Student: The target is a nuclear transport factor 2 family protein from Salinispora: METLENADAENFAKLLREDVRVTMPPDPLWIVGRDVFVAVLVAQFDPASPAYFGTWRALPAHANGQPAIAGYVRRPGEAIYRPQVLNVFRIDEGMIAEITAFSPEVFASFNLPDSL

The starting design is a 94-residue minibinder: DKVRNFRRILEEFLEEFGEDDPFARFFKELLKLIMKEDDEEDKESNFLLAVILMIRYIKRRNDKELLERFKRRMRENDPEFLDRAEELAERFFN

Computed backbone of the complex, before any changes:
């Protein structure tokens, strides 16, 4: 999840395998399907969307030898970017096949900043 | 059939927002995408996401009465499902 504009969400979508799975350990929840995930993602970045989170910033990271992105969000009316999600990517044949989404409490364990 | 019940409940509450509401239009498309998935467990998991988004939207409207009606309706259907949705909303969709 980059801090770039909404058009970058669509470019990110091109990296997702059609059957991508998004998991949220340790919770037994997953999101299945590129189209479902992209719909939600686009809505989160669009300021006109009722699902808008705020503005995003991202730090590159690695976890267990896999590429990752640490996402931070600044809510409307707030001054700082707070931890939101650490997304770890499994790449298969040049496409993202799996995203493992860790909640913000792991950020300290990965030496990620408490805010931006 | 859990999926059919989740869909029906979500569609009932979408009618509260009206046809021209931007969230209602987005959410209807989301439900269509969820229903395309063949695996019932995968659909059920995607519905948990939909419930989370509905809770979040109603909270943003500051409509406490609608929120309590929605939660009650979901709790009558599947109380553990609602509990999971609320926990995940706090952790990932706050």
């Amino acid at each position: 999840m980059e801090t770039l504009e909404n058009a970058d969400a669509e470019n990110f979508a091109k990296l997702l395998r059609e059957d991508v799975r998004v998991t949220m350990p340790p919770d037994p929840l997953w999101i299945v399907g590129r189209d479902v995930f992209v719909a939600v993602l686009v809505a989160q970045f669009d300021p006109a969307s009722p699902a808008y989170f705020g503005t995003w910033r991202a730090l590159p990271a690695h976890a267990n030898g896999q590429p990752a992105i640490a996402g931070y969000v600044r809510r409307p009316g707030e001054a700082i970017y707070r931890p939101q999600v650490l997304n770890v990517f499994r790449i298969d044949e040049g496409m993202i096949a799996e995203i493992t989404a860790f909640s913000p409490e792991v950020f300290a364990s990965f030496n990620l900043p408490d805010s931006l | 059939d859990k999926v059919r019940n989740f869909r029906r409940i979500l569609e009932e509450f979408l009618e509260e927002f009206g046809e021209d509401d931007p969230f209602a239009r987005f959410f209807k498309e989301l439900l269509k995408l969820i229903m395309k998935e063949d695996d019932e467990e995968d659909k059920e998991s995607n519905f948990l996401l939909a419930v989370i988004l509905m809770i979040r939207y109603i909270k943003r409207r500051n409509d406490k009465e609608l929120l309590e009606r929605f939660k009650r309706r979901m709790r009558e259907n599947d109380p553990e499902f609602l509990d999971r949705a609320e926990e995940l909303a706090e952790r990932f969709f706050n």

Where do they meet?

Tutor: Binder helix 2 rests against target D35, A43 and P50. Helix 3 runs from the target's W30–V32 strand to its loop around P50, while helix 5 and the tail reach target M24, D27, L29 and A101–S103. All structures and binding effects here come from computation, not experiment. Each round makes replacements in the baseline, the best binder so far.

Student: Would E87R be a step backward for this binder?

Tutor: No, a predicted step forward, and it becomes the baseline. The helix 5 glutamate has no lasting target contact, whereas arginine forms a salt bridge with target D27. Trading a negative charge for a positive one near that aspartate probably helps. Binder R84, L88 and R91 also pick up contacts.

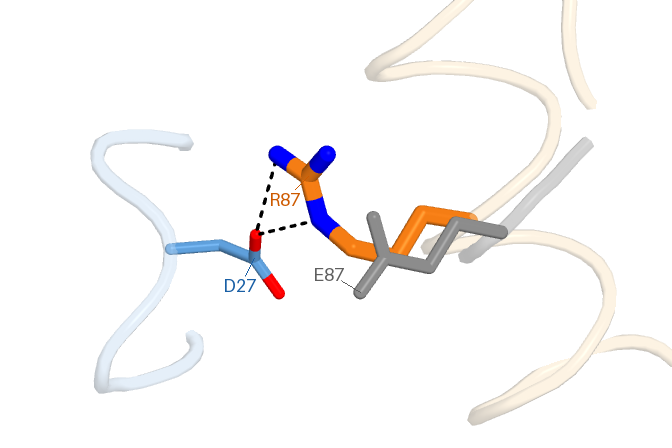
E87R beside target D27, with the old side chain gray, the new one orange and the target blue. Each close-up shows one of several predicted models, with close polar atoms joined by dashes; only those that persist from model to model count as bonds in the text.

Student: Is complex formation favoured or disfavoured by F92H?

Tutor: Neither, by prediction, so F92 stays. From helix 5, phenylalanine nestles against target M24, V85 and A101–S103, and its backbone hydrogen-bonds to target Q84. Histidine gives these up to touch and hydrogen-bond with target D27, which may compensate.

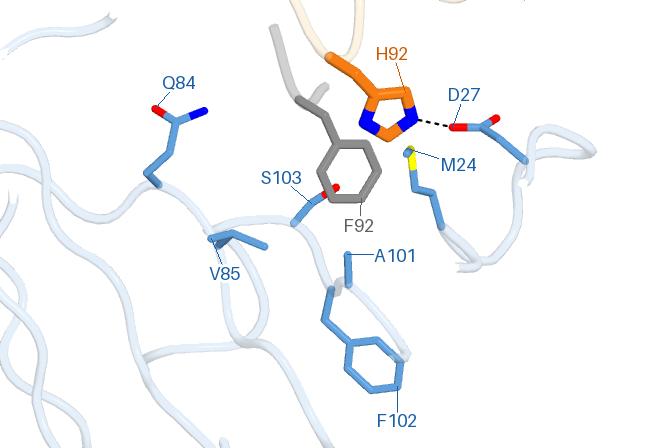
F92H with target M24, D27, Q84, V85 and A101–S103.

Student: Would the Y57K variant be preferred over the baseline for engaging the target?

Tutor: No, neither is predicted to bind better, and Y57 remains. Both side chains lean from helix 3 onto target P50, so lysine's hydrocarbon stem can apparently stand in for the ring.

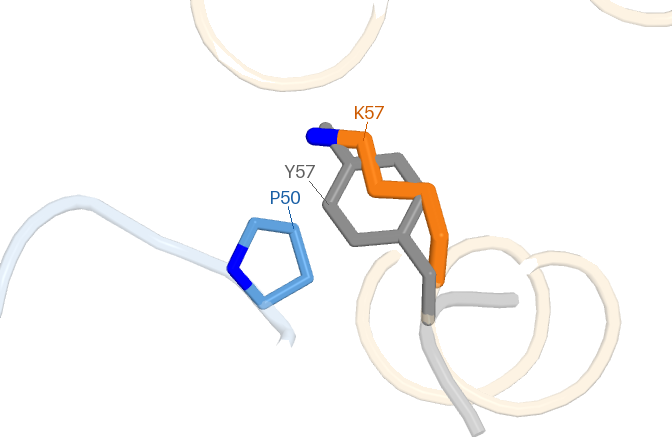
Y57K next to target P50.

Student: What's the binding verdict on R56L, R84I and L88K together?

Tutor: Unfavourable: weaker predicted binding, so none is kept. In helix 3, R56 hydrogen-bonds to the backbone of target A51 and lies against target F53, while leucine only grazes target P50. In helix 5, isoleucine loses R84's hydrogen bond to the target's P28 backbone. L88K adds a salt bridge to target D27 but loses contact with target M24. The lost bonds and packing could both matter, and no single replacement can be blamed.

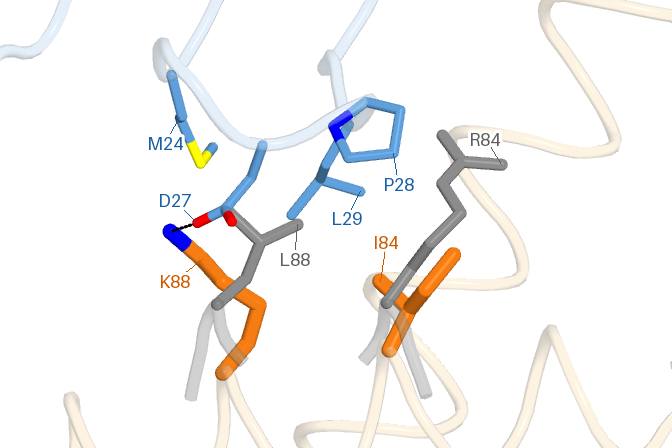
L88K and R84I with target M24 and D27–L29.

Student: Would N46S set the binder back?

Tutor: Yes, predicted binding worsens sharply, and N46 stays. This helix 3 asparagine hydrogen-bonds to the backbone of target V32 and touches target V36. Serine does neither and merely brushes target W30. It is polar too, but seems too short to reach the strand's backbone. Farther away, binder R87 loses its salt bridge.

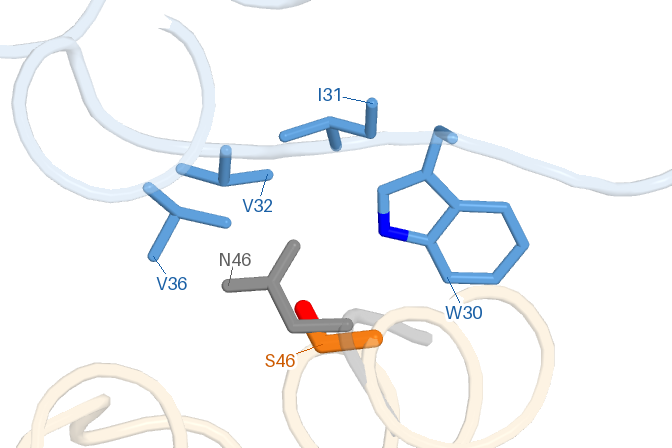
N46S with target W30–V32 and V36.

Student: Does L30N favour or disfavour the complex?

Tutor: It strongly disfavours it in the prediction and is dropped. The helix 2 leucine only skims target V36 and V40, and asparagine is just as marginal beside target V36 and A39, so direct contacts explain little. A polar amide may fit poorly in these nonpolar surroundings or disturb the binder's own packing. Binder R87 again loses its salt bridge.

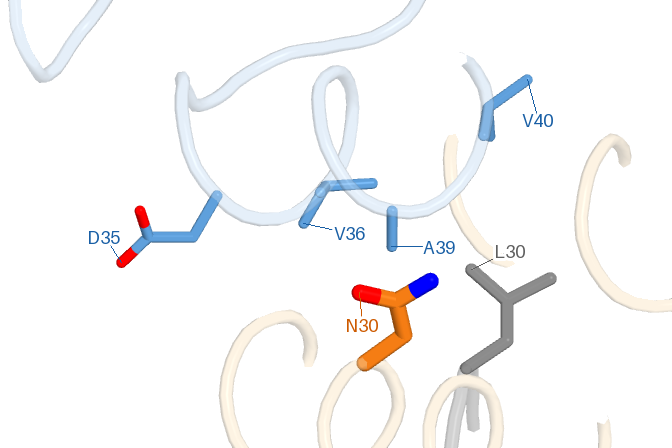
L30N with target D35, V36, A39 and V40.

Student: Would F23A be preferred over the baseline?

Tutor: Yes, it is predicted to bind better and is carried forward. Alanine keeps phenylalanine's contact with target P50, and its helix 2 neighbours F26 and F27 now reach that proline too. Binder P22 shifts from target P50 to A48. Removing the bulky ring plausibly lets the helix settle against the loop.

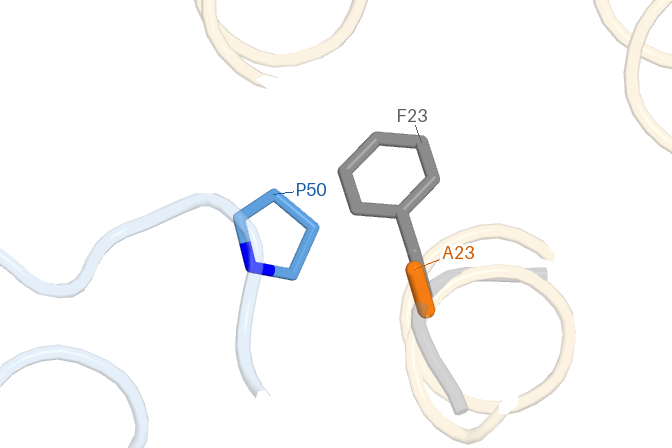
F23A beside target P50.

Student: What's the verdict on R60K?

Tutor: Indifferent: no real change in computed binding, so R60 stays. From helix 3, arginine hydrogen-bonds to the target backbone at S49, and lysine does so at P47. The loop seems to offer an acceptor for either donor.

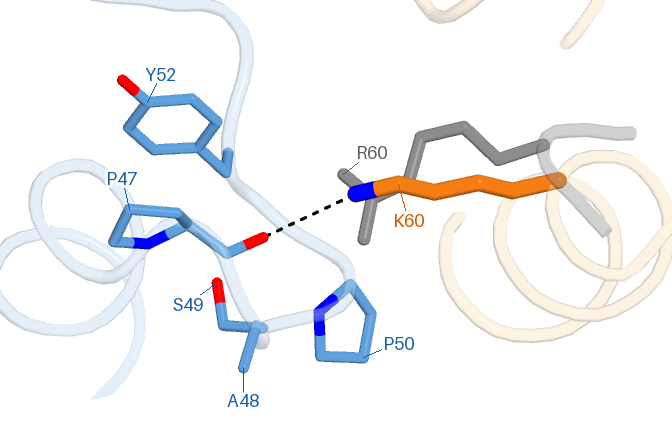
R60K with target P47–P50 and Y52.

Student: Would R84E be a step backward?

Tutor: No, the prediction is more like standing still, and R84 remains. In this baseline the arginine has only a glancing contact with target P28. Glutamate sits more firmly on that proline but brings negative charge near target D27, and the effects may cancel.

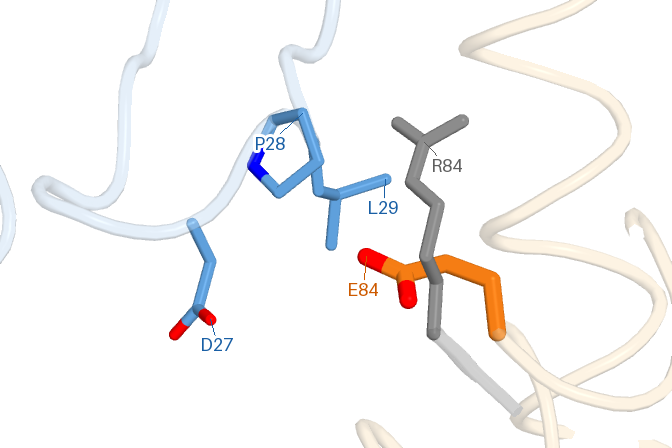
R84E with target D27, P28 and L29.

Student: Is complex formation helped or hindered by L48F?

Tutor: Neither; modelled formation is unaffected, and the baseline holds. Leucine and phenylalanine both reach from helix 3 to target L29, so the larger ring finds no new partner.

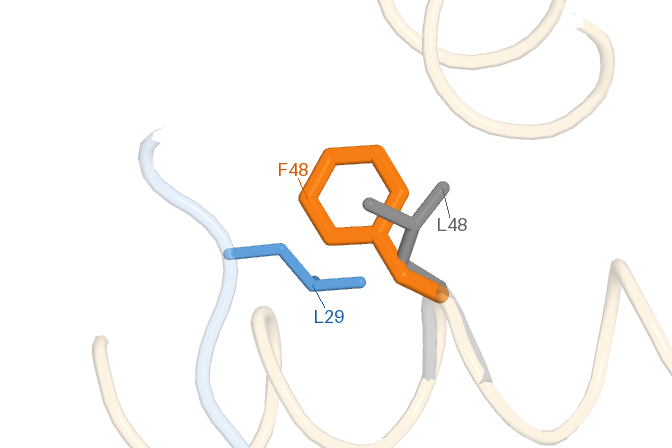
L48F next to target L29.

Student: Would the L30R variant engage the target better than the baseline?

Tutor: No, the baseline is predicted to bind far better, so L30 stays. Arginine, like leucine, hardly reaches target V36 and V40, though binder N46 loses its contact with target V36 and binder F92 its hydrogen bond to target Q84. With both an amide and a charged group faring badly, I infer that this position needs a nonpolar side chain.

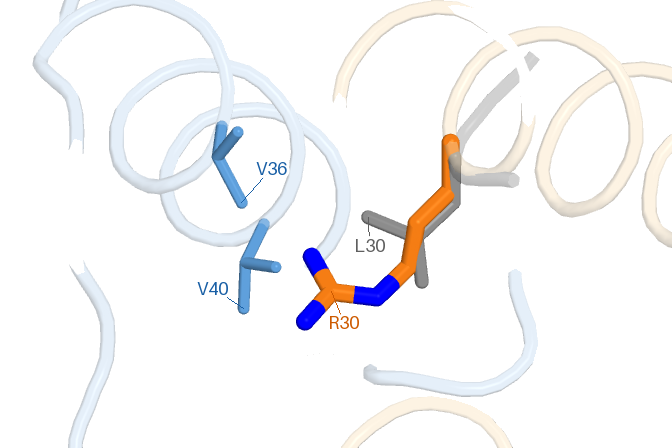
L30R with target V36 and V40.

Student: What's the binding verdict on F27M, N46Y and R84K?

Tutor: Unfavourable: much weaker predicted binding, and all are discarded. Methionine preserves F27's contact with target P50, and lysine is as loosely placed by target P28 as arginine. Tyrosine still hydrogen-bonds to the target's V32 backbone and adds contact with target I31, but binder D42 loses its salt bridge to target R21. Crowding by tyrosine is a reasonable suspicion, given how sensitive position 46 appears, but this round cannot isolate it.

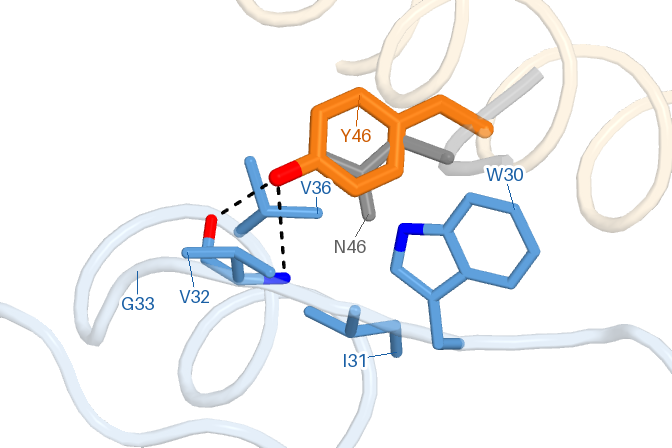
N46Y with target W30–G33 and V36.

Student: Would D42N cost the binder ground?

Tutor: No, predicted binding stands about still, and D42 is retained. Asparagine at this helix 3 position keeps the hydrogen bond to target W30 and the contact with target V32, losing the salt bridge to target R21. That bridge looks dispensable, so its loss alone is unlikely to explain the previous round.

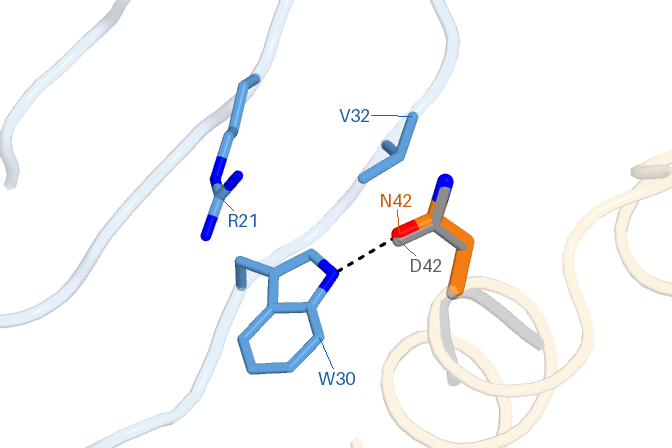
D42N with target R21, W30 and V32.

Student: Is the complex favoured or disfavoured by R91Q?

Tutor: Neither, as modelled, so R91 stays. The helix 5 arginine hydrogen-bonds to the target's P25 backbone and S103, and pairs with target E105. Glutamine holds no persistent contact at all. The contacts don't explain why that loss costs so little.

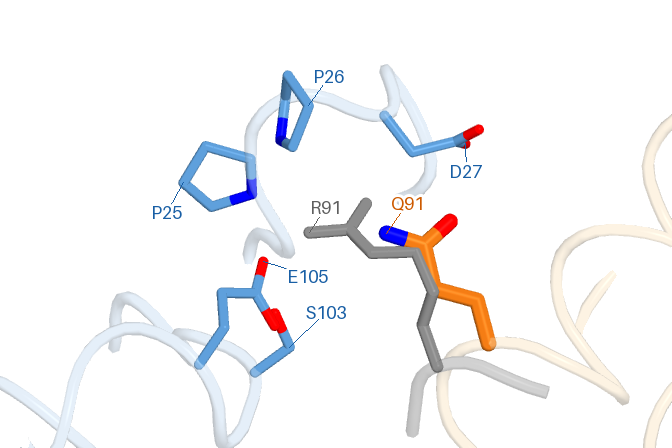
R91Q with target P25–D27, S103 and E105.

Student: Would L48G be preferred over the baseline?

Tutor: Yes, it is expected to bind better, and it joins the baseline. Glycine gives up most of leucine's contact with target L29, but binder R84 moves onto that residue. Binder L53 also meets target V40, and binder R91 hydrogen-bonds to the target's M24 backbone. Glycine usually costs helix stability, but here the freed space may allow a closer fit than leucine or phenylalanine does.

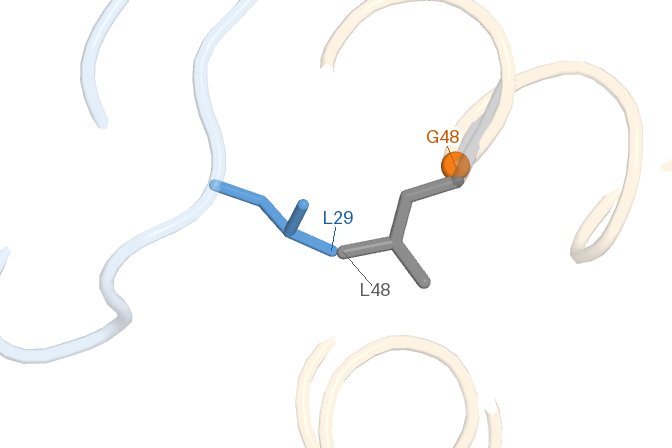
L48G beside target L29.

Student: What's the verdict on L33F, L88F and N94H?

Tutor: Unfavourable: computed binding weakens, and the baseline is unchanged. In helix 2, L33F keeps contact with target D35 and V36 and adds target A39. Either residue at binder position 88 touches target M24, D27 and L29. At the tail, N94H keeps a side-chain hydrogen bond to target R75 but loses the one from its own backbone. The contacts just gained by binder R84 and R91 also vanish. Added bulk may undo the closer fit, though each replacement's share is unknown.

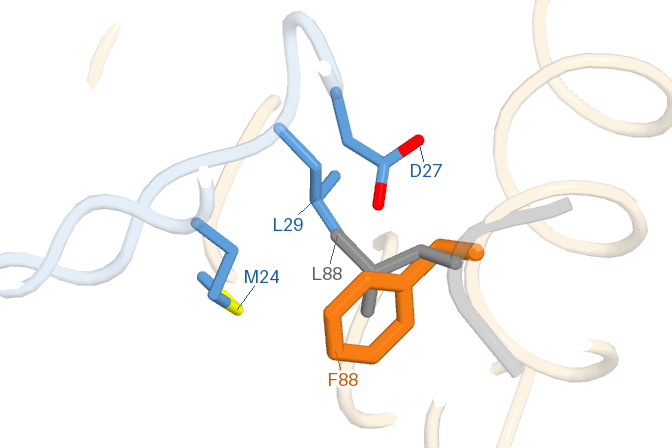
L88F with target M24, D27 and L29.

Student: Would E37P, R61K and N77E together be a step backward?

Tutor: No, a step forward in predicted binding, and the set is kept. Proline, in the loop after helix 2, rests on target V32 as glutamate does. Positions 61 in helix 3 and 77 in helix 4 have no stable target contact before or after. Binder I34 gains contact with target V36, while binder L53 leaves target V40. Proline might stiffen the loop, but the contacts give no clear cause, and the credit belongs to the set.

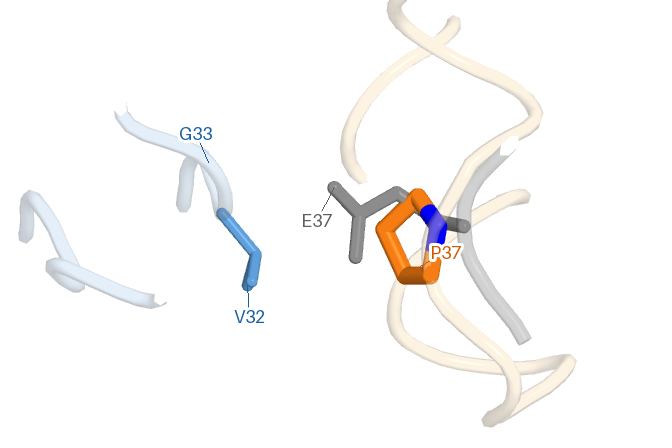
E37P with target V32 and G33.

Student: Does I34L favour or disfavour complex formation?

Tutor: Neither, according to the prediction, so I34 stays. Both isomers lie against target V36 from helix 2, suggesting that this nonpolar contact tolerates either branching pattern.

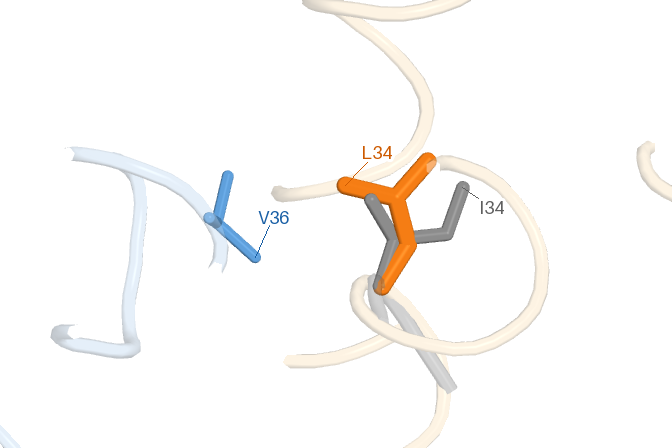
I34L next to target V36.

Student: Which design comes out best overall?

Tutor: The one carrying F23A, E37P, L48G, R61K, N77E and E87R. It is predicted to bind far better than the start, with a confidently modelled interface.

Its sequence is: DKVRNFRRILEEFLEEFGEDDPAARFFKELLKLIMKPDDEEDKESNFGLAVILMIRYIKRKNDKELLERFKRRMREEDPEFLDRAERLAERFFN

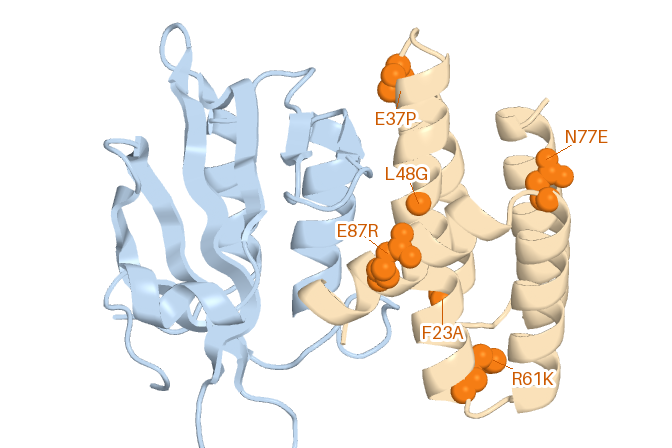
The final complex, with the target pale blue, the binder pale orange and side chains that differ from the start as orange spheres.

Student: So what does this target want from a binder?

Tutor: The predictions favour asparagine at binder position 46, bonding to the target's V32 backbone, and nonpolar leucine at 30, however slight its direct contact. They favour arginine at 87, near target D27. They also reward making room, with alanine at 23 by target P50 and glycine at 48 by target L29.

Around these, binder F26, F27, L33, I34, L49, L88 and F92 supply nonpolar packing, while binder R56 and R60 hydrogen-bond to the backbone of the target's P50 loop. Contact need not mean dependence, since binder positions 34, 42, 57, 60, 84, 91 and 92 each accept a replacement with little predicted change.

The predictions argue most clearly against a polar or charged side chain at binder position 30 and against shortening 46 to serine. More tentatively, because the evidence comes from combined replacements, they discourage tyrosine at 46, leucine at 56, lysine at 88, and larger rings at 33, 88 and 94.